Antibody Fv changes against a bacterial seryl-tRNA synthetase-like protein

The target was a bacterial seryl-tRNA synthetase-like protein, or possibly one domain of it: MENNDRMKWEIVEHLGTISESKNHWTREVNIVSWNGREPKLDIRSWDPTHERMDRGSGTFTNEEAKTLSRILNEYYGGANK

The starting Fv, numbered sequentially along each chain, was: VH: QVQLVQSGAEVKKPGSSVKVSCKASGGSIFKKAISWVRQAPGQGLEWMGWILPVKDITNYAQKFQGRVIITADESSNTAYMELNSLKSEDTAVYYCAKAKEVTYTGGTPRVNLIFDIWGQGTMVTVSS VL: DIVLTQTPLSLPVSLGDQASISCRSSQSVVGSNGITYLHWYLQKPGQSPKLLIYKLSRRASGVPDRFSGSGSGTDFTLKISRVEAEDLGVYFCSQDTKSQTATFGAGTKLELK

Predicted structure:
Amino acid sequence: MENNDRMKWEIVEHLGTISESKNHWTREVNIVSWNGREPKLDIRSWDPTHERMDRGSGTFTNEEAKTLSRILNEYYGGANK
Amino acid sequence: QVQLVQSGAEVKKPGSSVKVSCKASGGSIFKKAISWVRQAPGQGLEWMGWILPVKDITNYAQKFQGRVIITADESSNTAYMELNSLKSEDTAVYYCAKAKEVTYTGGTPRVNLIFDIWGQGTMVTVSS
Amino acid sequence: DIVLTQTPLSLPVSLGDQASISCRSSQSVVGSNGITYLHWYLQKPGQSPKLLIYKLSRRASGVPDRFSGSGSGTDFTLKISRVEAEDLGVYFCSQDTKSQTATFGAGTKLELK
Repeated sequence: MENNDRMKWEIVEHLGTISESKNHWTREVNIVSWNGREPKLDIRSWDPTHERMDRGSGTFTNEEAKTLSRILNEYYGGANK
Repeated sequence: QVQLVQSGAEVKKPGSSVKVSCKASGGSIFKKAISWVRQAPGQGLEWMGWILPVKDITNYAQKFQGRVIITADESSNTAYMELNSLKSEDTAVYYCAKAKEVTYTGGTPRVNLIFDIWGQGTMVTVSS
Repeated sequence: DIVLTQTPLSLPVSLGDQASISCRSSQSVVGSNGITYLHWYLQKPGQSPKLLIYKLSRRASGVPDRFSGSGSGTDFTLKISRVEAEDLGVYFCSQDTKSQTATFGAGTKLELK
């Protein structure tokens, strides 16, 4: 009997990496399609091979927030208006 | 930011091989895709292949399949390109370049060949 | 392979001119996800290529807003609104629409009259 809880994802674009943990997971800003749905901005950590992920969200250090701001401004800012 | 520094110029005879190194600093190449692109004198750019070290996969342009070997060493943060059975037509500047992004569908990588960081180039001259 | 044809091969200009460089692809460079996989590089004399524009119209970090990319389907244009001396060199378009491989145009040399 197949497990109906299996989630499918496609990272359509990688916008940048906010930080990397000691175990080499990266906290990333991506455009992601979940189960074939419209791609949306997604912030979460991924393992080095991009086969596993955390639940996303959480708190940011000040340095992570500055990096996130730069990533978002590059993608959504004046050049892409 | 990652910087890529390549090994020095080489002069080779036809039929021999060359191995060019591309050492990264300011960040690891392990999770990045590294391409090799060459440019014959006065000519345009020609993509040769890439490596994605974290997945231990390579892809080569059909023209170079069987002659090119692209490898990476995580401990030295260095990528390598070896070109075998050299001909005079292989005289060129060889560049390593980092892909701006790698994306994933369920863990399967898609290497987007947009080169945001380039090495300084390595001149390889093949002459008899 | 998708062939990219650039015109002109040489573009003489005066400083302050507007310049336009064309890139035409033999096939569509638009992926099923709607992304246009058409990119532009500048190679200044004696230097490595430098990314200018990616995915049709997005400026790479540090690229001045006098550079713009546009186009659709198979016909693409790089515009420089006011040419400066630092803009001289060879411009290449590239595409990577089919993942795993890339091709380049032959280049357009932007040079002083």

Every structure and binding effect described here was predicted by computation, not measured.

In the first step, the heavy-chain Y104->L variant had lower predicted affinity than its parent, the starting design. Y104, in CDR-H3, had packed against target H50 and made a backbone hydrogen bond with I11 in a target strand. Leucine still reached H50 and hydrogen-bonded to it through the backbone, but the I11 bond was gone and the pose shifted. Heavy-chain K55 lost its salt bridge to target E51, while heavy-chain K100 gained one to target E74. The aromatic ring may have helped seat the loop, and tyrosine was kept.

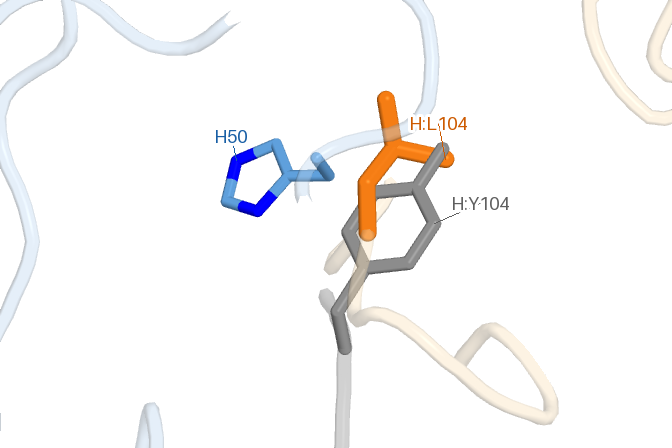
Heavy-chain Y104->L near target H50, with the old binder laid onto the new pose, the old side chain in gray, the new one in orange and target residues in blue. In every panel, a dashed line is a polar contact in that particular model; the text counts only contacts that most of the models share.

The next step modeled heavy-chain K31->N + light-chain I35->R, which appeared to impair binding. K31, in CDR-H1, had formed a salt bridge with target E20, bonded to the H24 backbone and packed against H24, T26 and P48. I35, in CDR-L1, had rested against target E13. The variant gave no reliable pose, so its contacts could not be read. Asparagine lacks lysine's reach and charge, a plausible cost, but either change could have been responsible. Neither was kept.

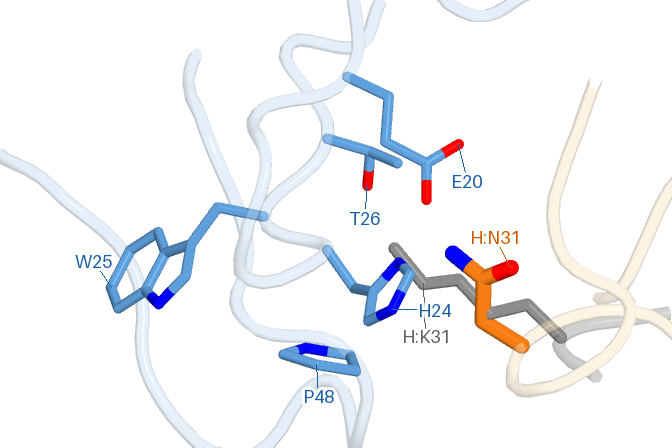
Heavy-chain K31->N with target E20, H24, W25, T26 and P48.

With heavy-chain T105->R + L113->P, predicted engagement of the target intensified. In CDR-H3, T105 had only packed against target E10. Arginine kept that contact, added a salt bridge to E10 and reached target M7, while neighboring Y104 gained packing on target W9. Position 113 made no consistent target contact as either leucine or proline. The new charge pair was the more visible explanation, but proline could have influenced the loop's shape, and the changes were never separated. Both went into the new parent.

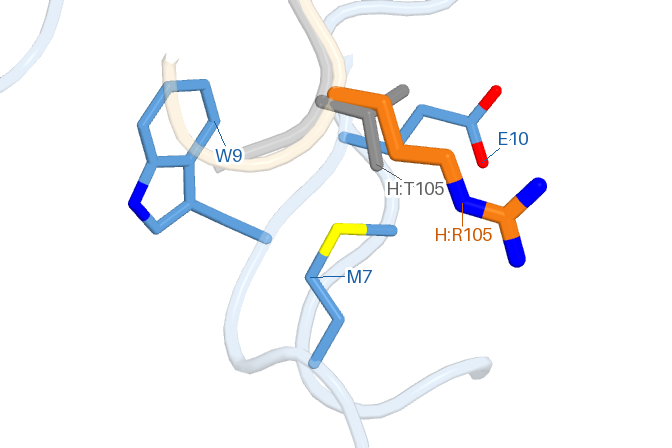
Heavy-chain T105->R with target M7, W9 and E10.

Variant heavy-chain Y104->R + R105->F had much lower predicted affinity than the parent. R104 held the backbone bond to target I11, packed on I11 and H50, and hydrogen-bonded to H50, but lost the packing on W9. F105 lay against target E10 with no charge to pair with it, and no longer reached M7. The pair thus gave up both an aromatic contact and a salt bridge, whose separate costs could not be assigned. The parent stayed.

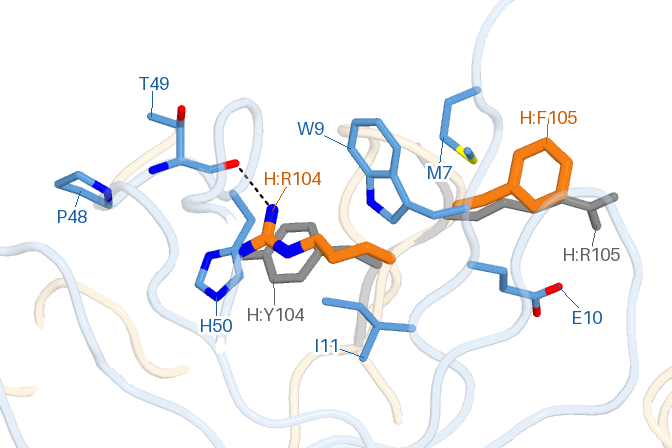
Heavy-chain Y104->R + R105->F with target M7, W9, E10, I11, P48, T49 and H50.

Modeled alone, heavy-chain Y104->S appeared to weaken binding. Serine retained the backbone bond to target I11 and packed against that residue, but lost tyrosine's contacts with W9 and H50. Heavy-chain K55 also lost its bond to the target T49 backbone. This suggested that backbone pairing was not enough without a side chain to fill the space by the two target rings. The change was dropped.

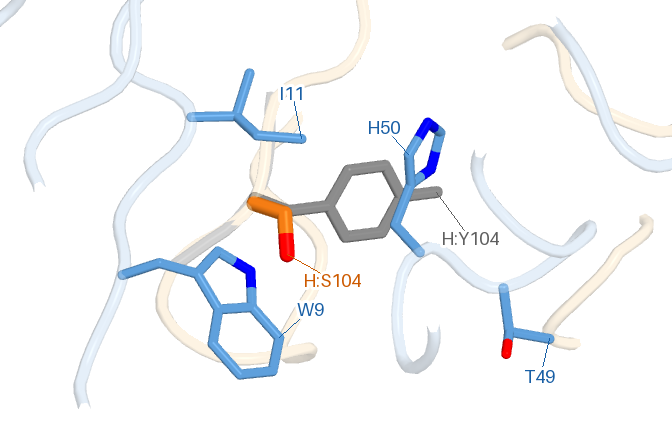
Heavy-chain Y104->S with target W9, I11, T49 and H50.

Predicted engagement by the heavy-chain G106->H variant was about unchanged. This CDR-H3 glycine had offered only a backbone-to-backbone hydrogen bond with target W9. Histidine packed against target K8 and W9 and bonded to the W9 backbone, but the original backbone pairing was absent. There was evidently room for a side chain, although its gains may simply have offset that loss. Glycine remained in the parent.

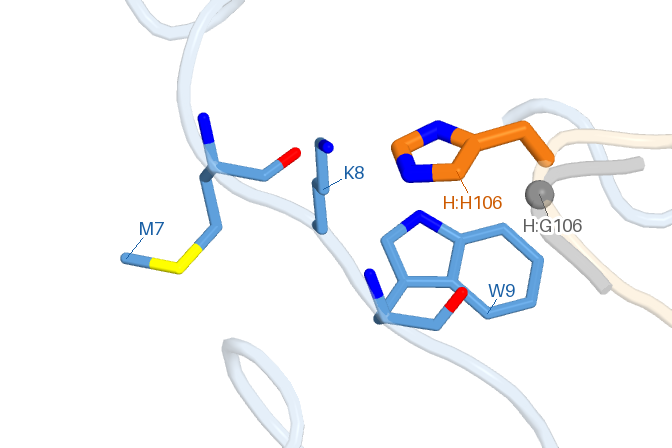
Heavy-chain G106->H with target M7, K8 and W9.

The heavy-chain T103->I variant had lower predicted affinity than the parent. Threonine and isoleucine at this CDR-H3 position both packed along target I11, V12 and E13. Farther away, heavy-chain K31 exchanged its salt bridge with target E20 for contacts with T26, and heavy-chain F30 met target H24. The local contacts did not explain the decline, and threonine was retained.

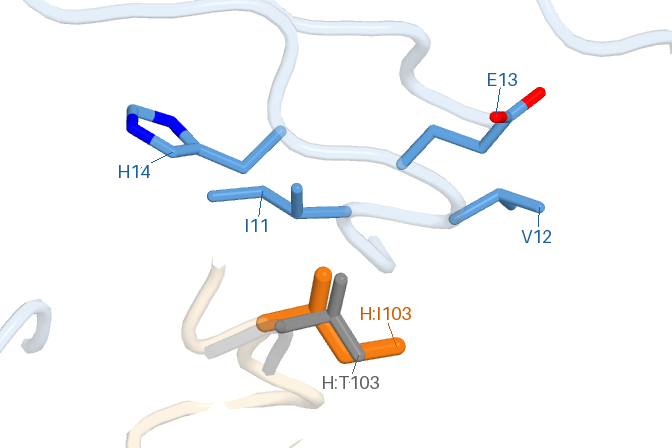
Heavy-chain T103->I with target I11, V12, E13 and H14.

When heavy-chain Y104->K was modeled, it appeared to impair binding severely. Lysine kept the backbone bond to target I11, packed on I11 and bonded to the H50 backbone, but lost the packing on W9 and H50. Adjacent R105 also lost its packing on target E10. A flexible, charged chain seemed a poor substitute for a flat ring here, even with an added hydrogen bond. Tyrosine stayed.

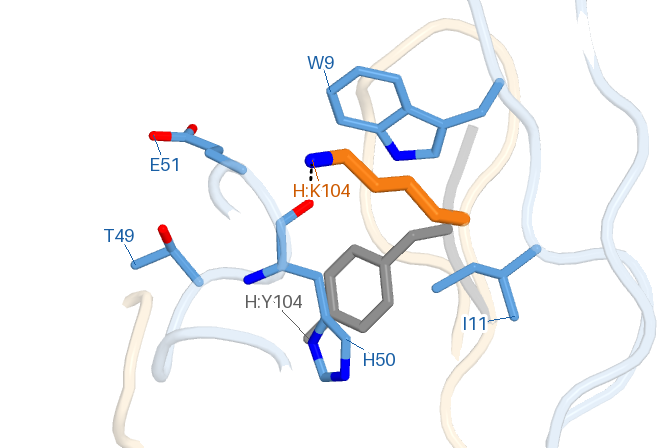
Heavy-chain Y104->K with target W9, I11, T49, H50 and E51.

Predicted engagement held about steady with light-chain R59->N. The CDR-L2 arginine had only grazed target E74, and asparagine only grazed target N80. Such marginal contacts suggested that this position contributed little, and the change was not adopted.

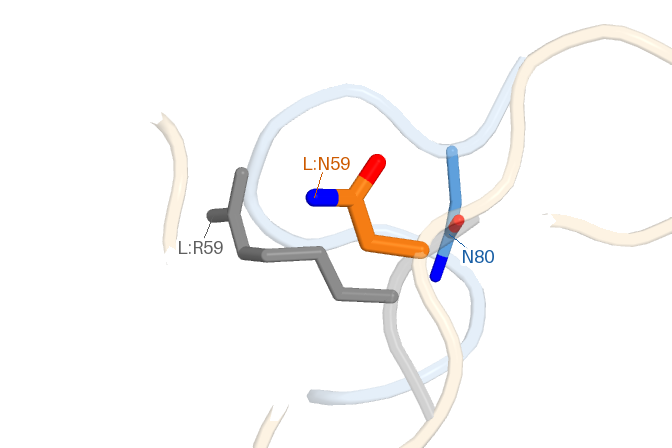
Light-chain R59->N near target N80.

Variant heavy-chain G106->Q had higher predicted affinity than the parent. Glutamine preserved glycine's backbone pairing with target W9, added hydrogen bonds to both the backbone and side chain of W9, and packed against K8 and W9. Histidine had achieved similar packing without a predicted gain, so the advantage probably lay in a flexible amide that added bonds while leaving the original one intact. This variant became the parent.

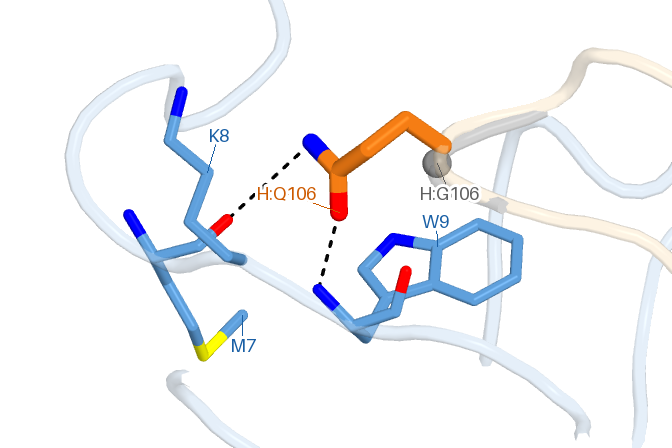
Heavy-chain G106->Q with target M7, K8 and W9.

The following step modeled heavy-chain V54->S, which appeared to enhance binding. In CDR-H2, valine had packed against target P48, whereas serine merely brushed P48 and T49. Heavy-chain K31 gained hydrogen bonds to target T26 and the W46 backbone while losing its E20 salt bridge. Heavy-chain F30 gained packing on target H24, and light-chain N33 lost contact with target V12. The smaller residue may have let CDR-H1 settle differently, though similar K31 shifts had also accompanied poorer variants. Serine was carried forward.

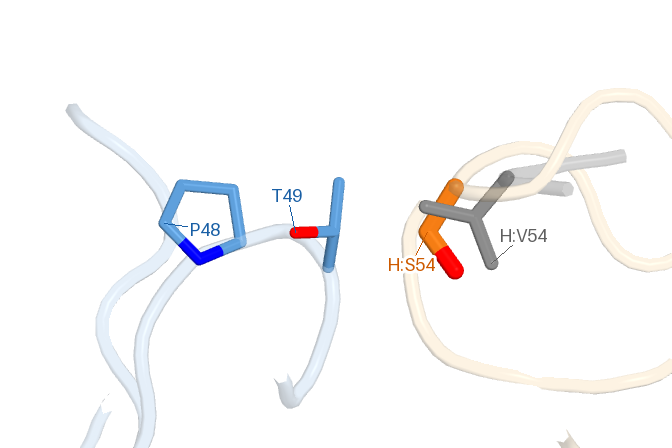
Heavy-chain V54->S with target P48 and T49.

Predicted engagement by the heavy-chain T103->Q + Q106->F variant waned sharply. In the parent, T103 had packed on target I11 and E13, and Q106 had made several hydrogen bonds with target W9. No dependable pose emerged for the variant. Phenylalanine cannot make glutamine's side-chain hydrogen bonds, but the change at 103 could equally have contributed. Both were discarded.

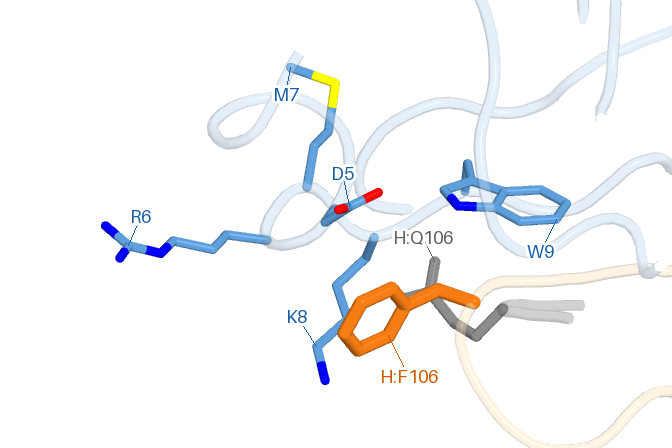
Heavy-chain Q106->F with target D5, R6, M7, K8 and W9.

The heavy-chain T103->L variant had predicted affinity similar to the parent's. Leucine packed on target V12, E13 and H14, where threonine had touched I11 and E13, and light-chain R58 came close to the like charge of target K81. The contact had moved along the strand without a net benefit. As with isoleucine, a larger hydrophobic side chain offered no advantage, and threonine stayed.

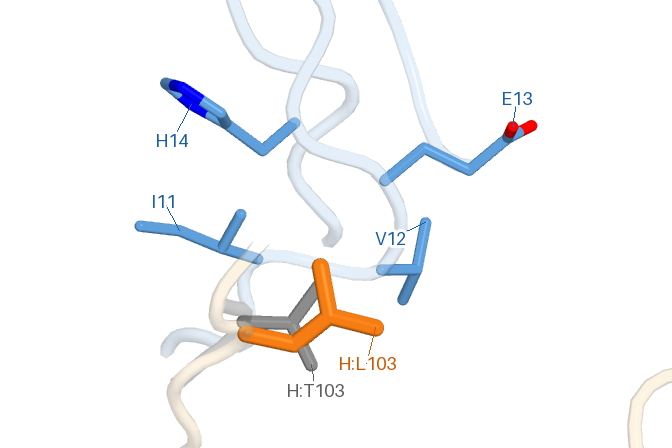
Heavy-chain T103->L with target I11, V12, E13 and H14.

In the model, heavy-chain S28->R appeared to leave binding largely unaffected. The CDR-H1 serine had scarcely reached target E20 and H24. Arginine packed against E20 but formed no salt bridge, which may be why the seemingly complementary charge brought no gain. It was not carried forward.

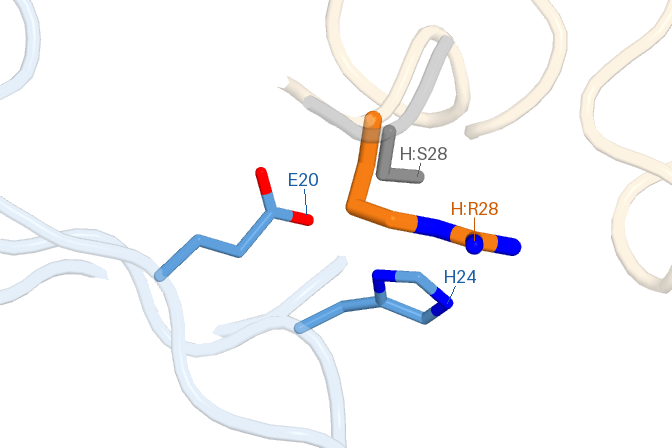
Heavy-chain S28->R with target E20 and H24.

With heavy-chain Y104->E, predicted engagement fell steeply. Tyrosine had packed against target W9, I11 and H50 while pairing with the I11 backbone, and the glutamate variant gave no trustworthy pose. Since lysine had also fared very poorly, the site seemed to disfavor either charge in place of the ring. The parent was retained.

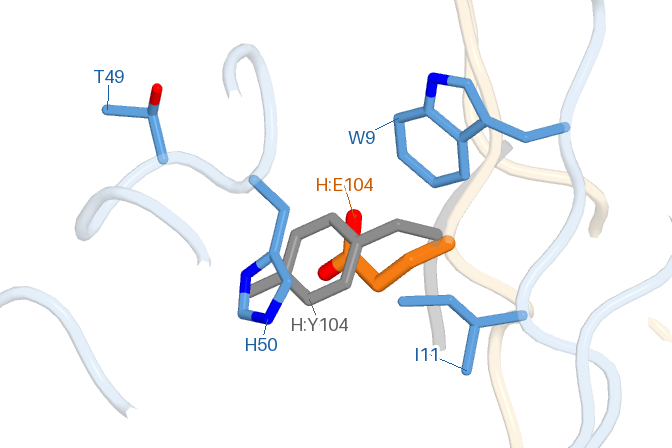
Heavy-chain Y104->E with target W9, I11, T49 and H50.

The best design overall carried heavy-chain V54->S + T105->R + G106->Q + L113->P. It had a confidently modeled interface and was predicted to bind far better than the starting Fv.

Its sequence was: VH: QVQLVQSGAEVKKPGSSVKVSCKASGGSIFKKAISWVRQAPGQGLEWMGWILPSKDITNYAQKFQGRVIITADESSNTAYMELNSLKSEDTAVYYCAKAKEVTYRQGTPRVNPIFDIWGQGTMVTVSS VL: DIVLTQTPLSLPVSLGDQASISCRSSQSVVGSNGITYLHWYLQKPGQSPKLLIYKLSRRASGVPDRFSGSGSGTDFTLKISRVEAEDLGVYFCSQDTKSQTATFGAGTKLELK

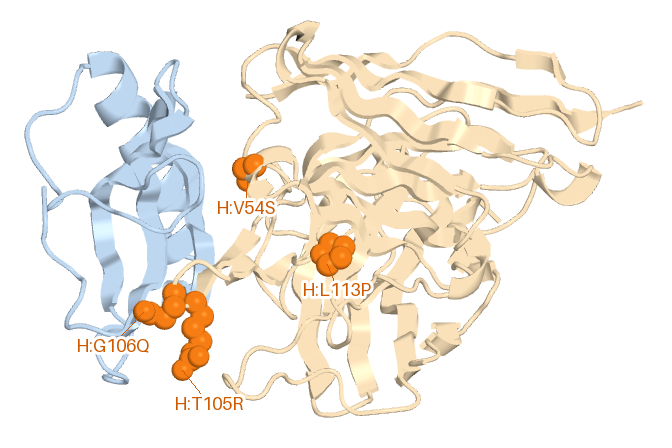
The whole final complex, with the target in pale blue, the binder in pale orange and side chains that differ from the start as orange spheres.

The predictions favored a CDR-H3 lying along target W9 through H14, with backbone pairing to W9 and I11. Heavy-chain 104 was best left as tyrosine against target W9, I11 and H50: leucine and serine were worse, and charged residues much worse, although no other aromatic was tried. They favored glutamine at heavy-chain 106 for hydrogen bonding to target W9, and arginine at 105 opposite target E10, with the caveat that it arrived together with P113. A small serine was preferred to valine at heavy-chain 54 beside target P48, and nothing tried improved on threonine at 103.

Around that core, the final model placed heavy-chain K31 among target H24, T26 and W46 through P48. It also paired heavy-chain K55 with target E51, heavy-chain K100 with target E74, and light-chain K55 and R58 with target E13, though none of these residues was tested alone. The single changes at heavy-chain 28 and light-chain 59 made little predicted difference. On the whole, the predictions favored keeping positive side chains opposite the target's glutamates and adding contacts that preserved the backbone pairing, while avoiding isoleucine at heavy-chain 103 and, above all, a charge in place of the ring at 104.